Target: the archaeal ArnR1-like winged helix-turn-helix domain-containing protein.

Target sequence: MSEPSFSVDASVLIGEGGVKLLIALRMGATTIEEVARLSGLNERVARAKFNTLQELGLVKEKEGRITLSSKGKTILEEVILECLRT

Starting nanobody (numbered sequentially, not by an antibody scheme): QVQLQESGGGLVQPGGSLRLSCAASGRTDSIETVSWFRQAPGKEREFVAVARWRGDRAFYADSVQGRFTVSRDDAKNTVYLQMNSLKPEDTAVYYCAIRVLGRYGDDYLYWGQGTQVTVSS

In silico complex, binder last:
């Protein structure tokens, strides 16, 4: 019961492409180009998914760098734990 | 495009109930998920619930688990949020949002205008 707020619902909320984008950011991507390359998305799709995640408060952009928000980090940890169970 | 109209908000006493509606019109066949968010004054928008548009299962934030229930009426393209055992902490503007998957795998997020829920004694 340690982190209950987005338990098993994150992949339903944001979709597989959203999960892949969050993973790319965790791996160190800081630009849409890097996210697209690491996630296997073209740049237009990566930008659209980033905008969706930004509206949900899961990512942010400062001084040309894109990063996970604290909520985005929490959600990603929950998604990773669920993937490891399967 | 898809248009969203929320309704059902209002003033209610603690312990009371309200049912919010989110009616979708337009091209609803491409909707993937529907979700509810809320935003209290001075706070960030927070997740409340999410379900697949045609799915039977919904997922909830811990703060509302057991008190709020998502349901739908497919004939009316309407999703409901039943809110029971309301607390003053539930006071917020509630938004429905839908995620639509585009032709190239891109996402589009559409927000309703919001409906005010006020829980006060």

All structures and outcomes here come from computational prediction, and none is measured experimentally.

## Candidate 1

Ala51→Leu and Phe59→Tyr in CDR2, with Tyr104→Arg in CDR3, greatly reduce predicted binding relative to the starting design, which remains the template. There, Phe59 lies against target Val8, Asp9 and Val12, Tyr104 meets target Arg44, and Ala51 grazes Val12. The variant cannot be placed reliably, so no single substitution can be blamed.

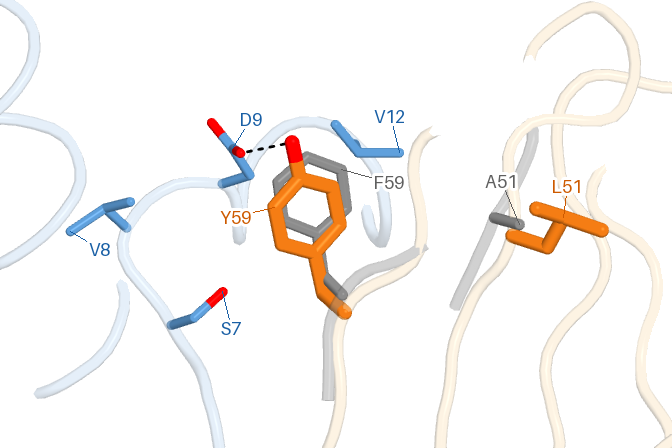
Phe59→Tyr and Ala51→Leu near target Val8, Asp9 and Val12, with old side chains gray, new ones orange and target residues blue. Throughout, dashed lines are the polar contacts of just the one model drawn; a bond that most other predictions lack is treated as absent in the text.

## Candidate 2

With Ser35→Trp (CDR1), Arg99→Lys and Leu109→Tyr (both CDR3), the design scores far below the template, and its placement is uncertain. Arg99 hydrogen-bonds to the backbone of target Val12 and Leu13, which lysine, with one donor group, may do less well. The aromatics could also crowd Ser35's space near target Leu13 and Leu109's against Thr52, Glu55 and Leu56.

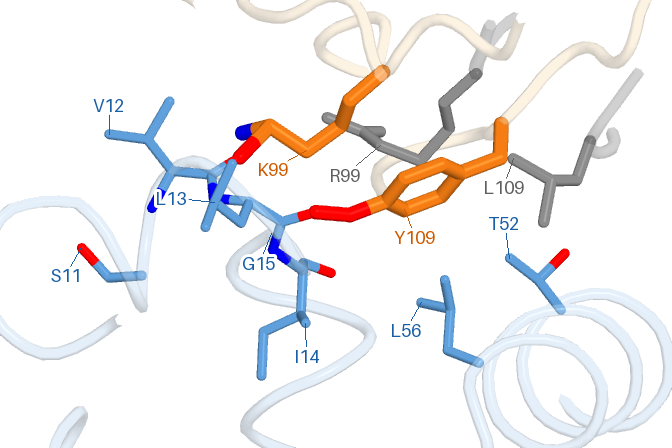
Arg99→Lys and Leu109→Tyr near target Val12, Leu13, Thr52 and Leu56.

## Candidate 3

Val50→Leu and Arg52→Tyr in CDR2, plus Leu109→Met, give a much poorer predicted binder. Val50 rests on target Val12 and Leu13, while Arg52 only brushes Val12. Positions 50 and 109 stay hydrophobic, so shape may matter, but no dependable complex emerges to test this.

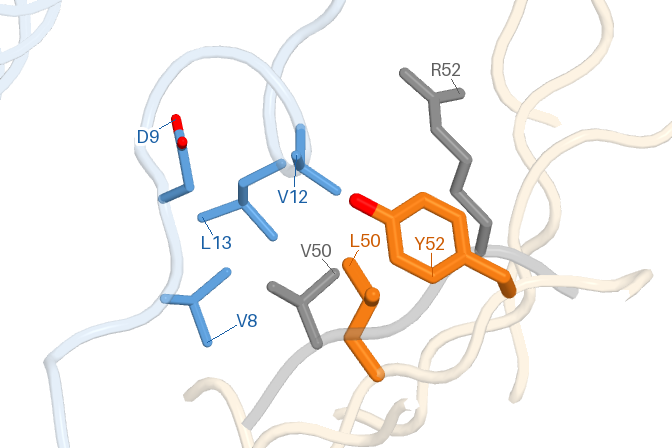
Val50→Leu and Arg52→Tyr near target Val12 and Leu13.

## Candidate 4

Tyr104→Arg alone is predicted to be strongly deleterious. It replaces a ring lying against target Arg44 with a second positive charge. Repulsion is plausible in this template, although the variant has no well-defined binding mode.

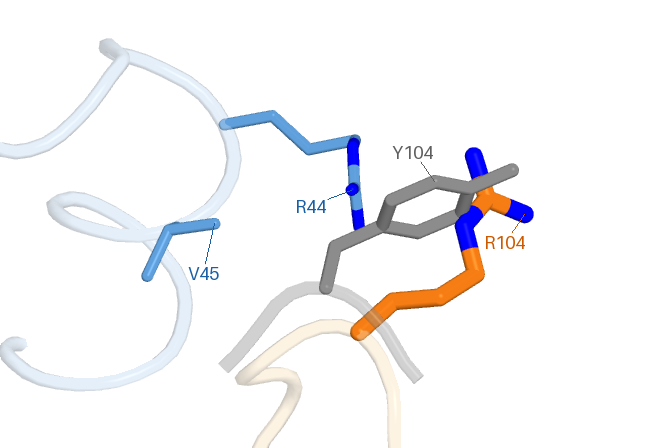
Tyr104→Arg beside target Arg44 and Val45.

## Candidate 5

Predicted binding is much weaker with Glu32→Asp (CDR1), Asp56→Gly (CDR2) and Leu109→Phe, and the complex is poorly defined. Only Leu109 has steady target contacts, on the helix bearing Thr52 and Leu56. A rigid ring may fit badly there, or glycine may loosen CDR2.

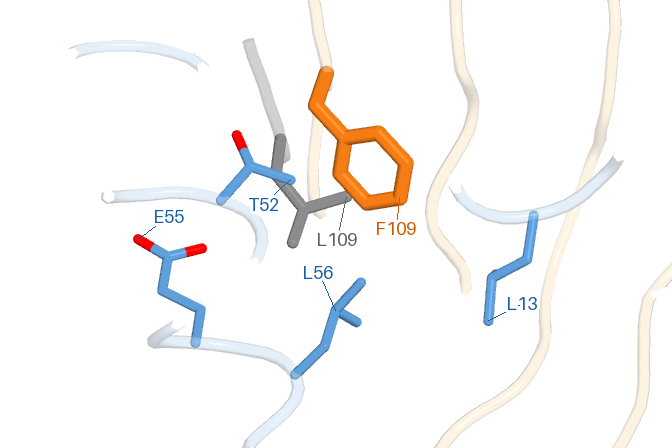
Leu109→Phe near target Thr52, Glu55 and Leu56.

## Candidate 6

Ala58→Thr (CDR2), Phe59→Tyr and Tyr104→Arg together improve predicted binding, and this candidate becomes the template. The nanobody shifts on the target. Tyr59 now lies against target Asp9 and Ala10 and hydrogen-bonds to Glu78, which phenylalanine's side chain cannot do. Thr58 lightly touches target residues 7–9, and Arg104 makes a backbone hydrogen bond with Arg44. Binder Arg57 gains a salt bridge to target Asp9 and contact with Val12, although binder Asp62 approaches the like-charged Glu78.

Arg104 is deleterious alone and, with Tyr59, also appears in candidate 1. The gain therefore seems to depend on the combination and its shifted position.

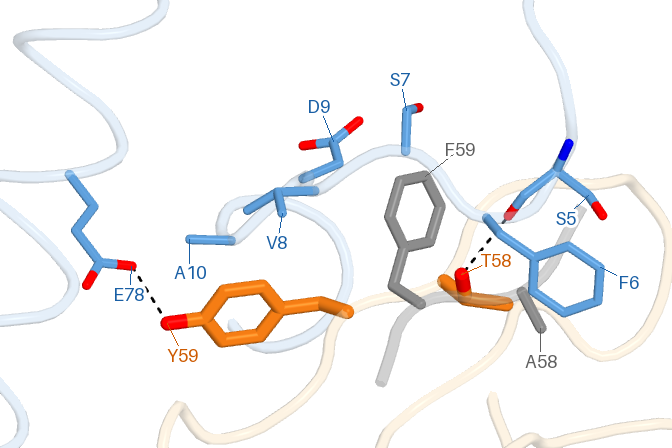
Phe59→Tyr and Ala58→Thr near target Ser7, Val8, Asp9, Ala10 and Glu78.

## Candidate 7

Ser35→Tyr, Thr58→Leu and Arg99→Phe score far below the new template, with no reliable placement. Phenylalanine cannot supply Arg99's hydrogen bonds, here to the backbone of target Leu13 and Ile14. The other two substitutions add bulk where contact is only marginal.

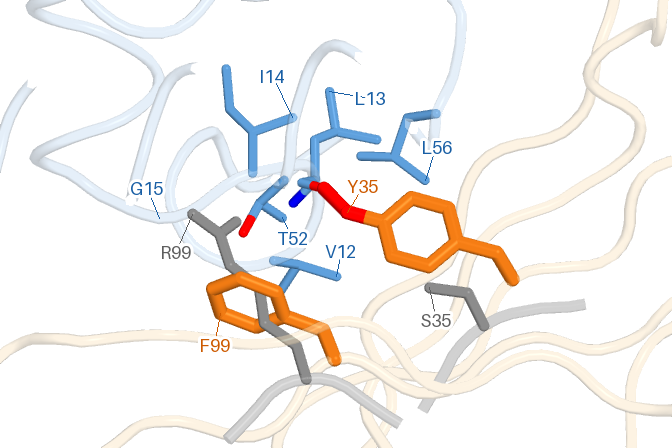
Arg99→Phe and Ser35→Tyr near target Leu13, Ile14 and Leu56.

## Candidate 8

Combining Ala51→Pro, Thr58→Ser and Leu109→Asp sharply reduces predicted binding. Aspartate would put a negative charge beside target Glu55 and give up leucine's nonpolar contact with Leu56, while proline could distort CDR2. Both are inferences, as the variant's position is unresolved.

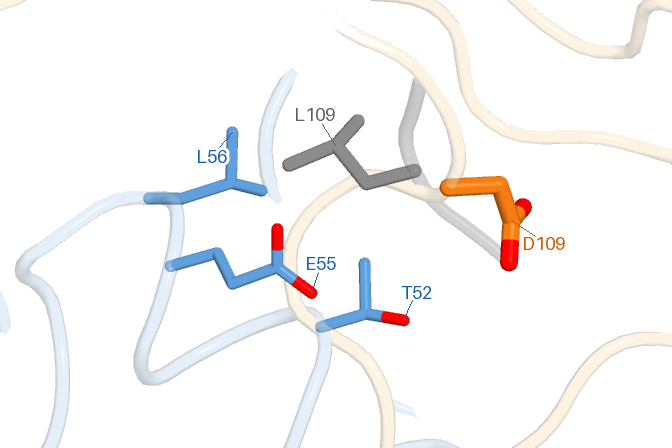
Leu109→Asp, overlaid on the template's pose, near target Thr52, Glu55 and Leu56.

## Candidate 9

Arg57→Ser in CDR2, with Asp106→Asn and Tyr108→Phe in CDR3, makes predicted binding far weaker and the docking uncertain. Two salt bridges become impossible: Arg57 to target Asp9, and Asp106 to target Arg44. Tyr108 only skims target Thr52, so the lost charges seem the likelier cause.

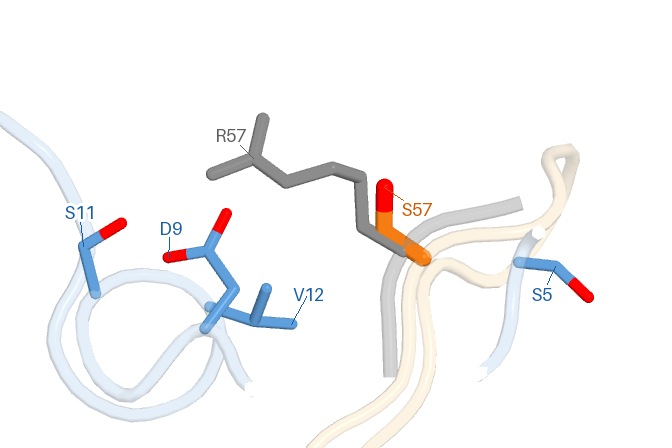
Arg57→Ser, overlaid on the template's pose, near target Asp9 and Val12.

## Candidate 10

The set Asp56→Gln, Asp107→Thr (CDR3) and Tyr108→Phe is predicted to be highly deleterious and yields no dependable complex. Asp107 sits against target Ala48, Lys49 and Thr52, forming a salt bridge with Lys49 and hydrogen bonds with Thr52. Threonine is polar but lacks the charge, which may matter more than the changes at the two peripheral positions.

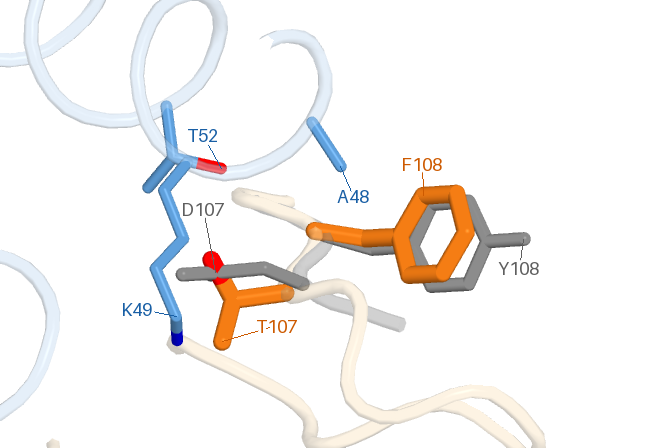
Asp107→Thr and Tyr108→Phe, overlaid on the template's pose, near target Ala48, Lys49 and Thr52.

## Candidate 11

A much poorer predicted binder results from Tyr59→Ile, Arg99→Lys and Asp107→Ile. The isoleucines cannot reproduce the hydrogen bond to target Glu78 or the salt bridge to Lys49, and lysine alters the group that binds the target backbone. With no trustworthy placement, these effects cannot be separated.

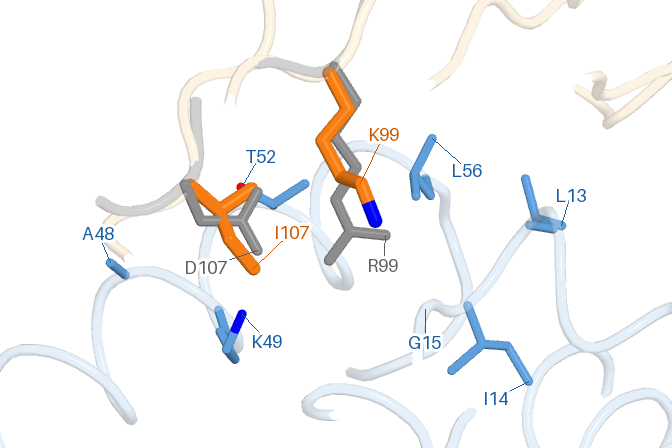
Asp107→Ile and Arg99→Lys, overlaid on the template's pose, near target Leu13, Ile14, Lys49 and Thr52.

## Candidate 12

Leu101→Ile in CDR3 is predicted to be beneficial and is carried into the template. Both side chains only graze target Lys49, so the contacts do not explain the gain.

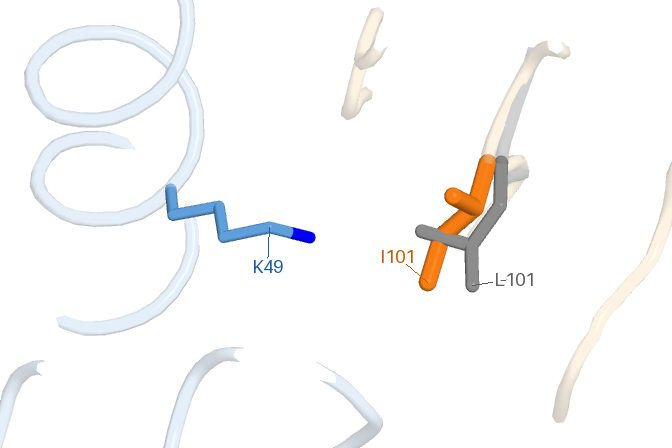
Leu101→Ile beside target Lys49.

## Candidate 13

With Glu32→Asp, Ser35→Leu and Ala51→Leu, predicted binding is stronger, and all three enter the template. Where Ser35 brushes target Leu13, Leu35 settles against target Leu56. Neither Asp32 nor Leu51 makes a steady contact. Elsewhere, binder Tyr59 gains contact with target Val8, and binder Arg52 loses contact with Val12.

The new leucine pairing is a plausible source of the gain, though it is not tested alone. Leucine may fill a space too small for the aromatics in candidates 2 and 7.

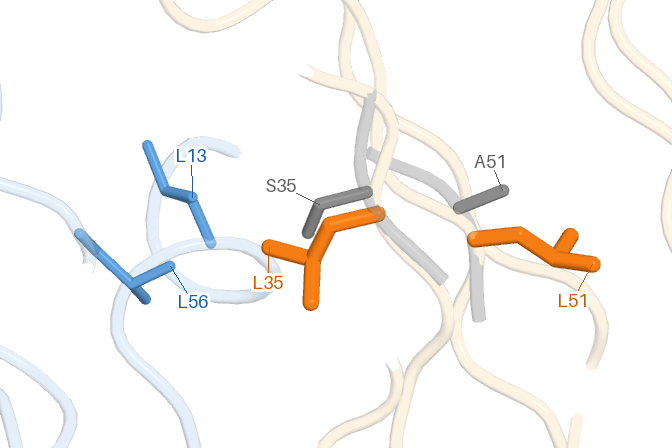
Ser35→Leu and Ala51→Leu, with target Leu13 and Leu56.

## Candidate 14

On its own, Arg57→Ser scores far below the template and leaves the binding mode undefined. Serine is uncharged and short, so it probably forfeits both the salt bridge to target Asp9 and the contact with Val12. This substitution might suffice to explain candidate 9.

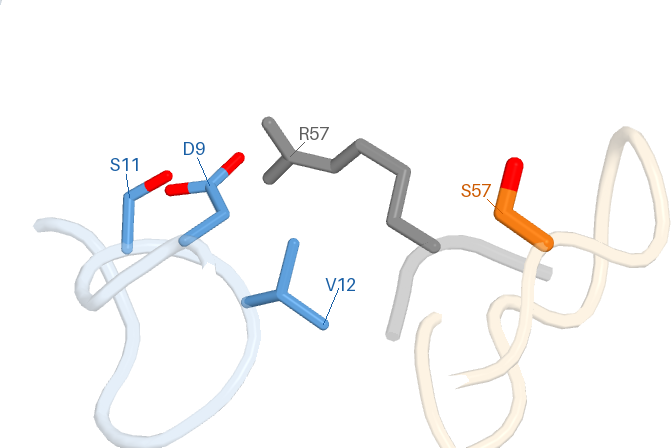
Arg57→Ser near target Asp9, Ser11 and Val12.

## Candidate 15

Arg57→Ser, Tyr59→Arg and Arg99→Gln greatly reduce predicted binding, and no reliable complex forms. In the template, Tyr59 contacts target Val8, Asp9, Ala10, Leu13, Ile75 and Glu78, a largely nonpolar site that may suit a ring better than arginine. Ser57 is already deleterious alone, however, so little can be concluded about the other two substitutions.

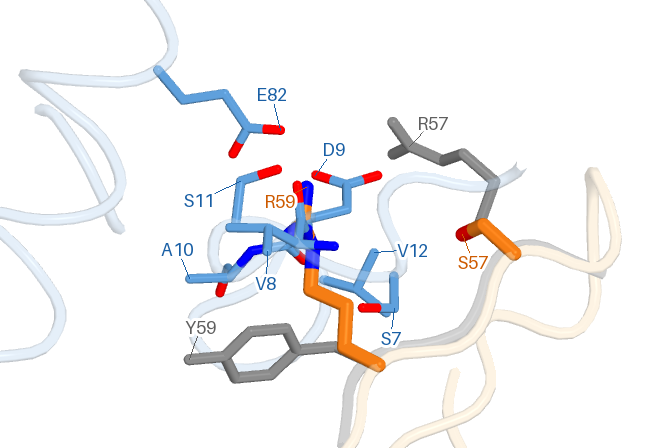
Tyr59→Arg and Arg57→Ser, overlaid on the template's pose, near target Val8, Asp9, Ala10 and Val12.

## Candidate 16

Predicted binding is far weaker with Arg99→Phe alone. The variant's placement is uncertain, but the ring has no donors for the backbone of target Val12 and Leu13. The result suggests that this site needs hydrogen bonding, despite its hydrophobic side chains.

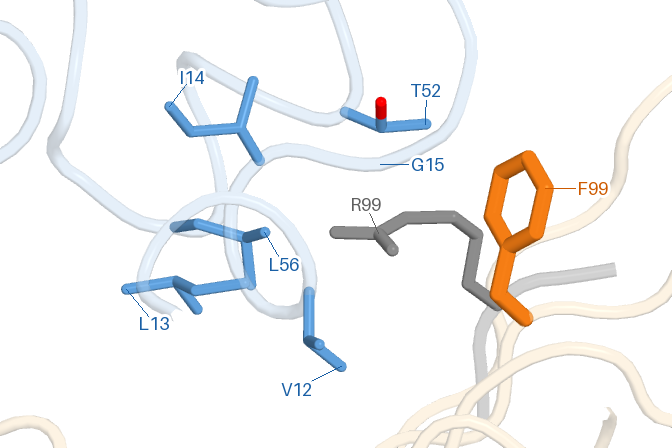
Arg99→Phe, overlaid on the template's pose, near target Val12, Leu13 and Ile14.

## Candidate 17

The single substitution Asp107→Trp is predicted to be severely deleterious, with no clear binding mode. It removes the carboxylate that pairs with target Lys49 and places a large ring near Thr52. Lost charge, also common to the threonine and isoleucine variants, is a likely cause, and crowding may add to it.

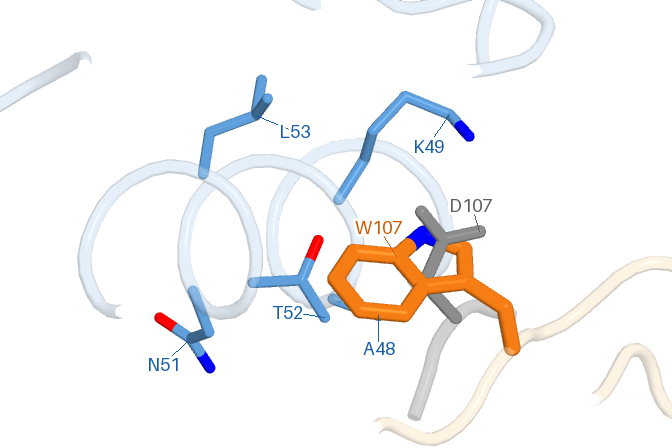
Asp107→Trp, overlaid on the template's pose, near target Ala48, Lys49 and Thr52.

## Final design and target preferences

Candidate 13 is the best design overall, a far better predicted binder than the start, with a confidently modelled interface. It carries Glu32→Asp, Ser35→Leu, Ala51→Leu, Ala58→Thr, Phe59→Tyr, Leu101→Ile and Tyr104→Arg.

Final sequence: QVQLQESGGGLVQPGGSLRLSCAASGRTDSIDTVLWFRQAPGKEREFVAVLRWRGDRTYYADSVQGRFTVSRDDAKNTVYLQMNSLKPEDTAVYYCAIRVIGRRGDDYLYWGQGTQVTVSS

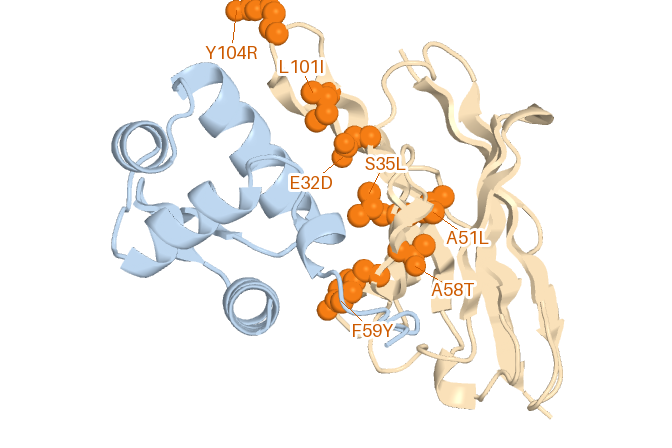
The final complex, with the target pale blue, the binder pale orange and side chains that differ from the start as orange spheres.

The predictions favor a hydrophobic center bordered by specific polar contacts. Binder Leu35, Phe37, Phe47, Val50, Leu109 and Trp111 cover target Val12, Leu13 and Leu56, while framework Arg45 and Trp111 hydrogen-bond to target Glu55. Single substitutions give the clearest support for three polar positions: Arg57 opposite target Asp9, Arg99 donating to the Val12–Leu13 backbone, and Asp107 engaging Lys49 and Thr52. Tyr59, whose hydroxyl reaches target Glu78, and Asp106, paired with target Arg44, are supported only by contacts and combined substitutions. Isoleucine is preferred to leucine at binder position 101, for no evident reason.

The predictions argue against removing the charge at binder position 57 or 107, or the donors at 99. Aromatics at 35 and replacements of Leu109 also fare poorly, though only in combinations. Arg104 should not be introduced alone, since it appears in improved designs only alongside Thr58 and Tyr59.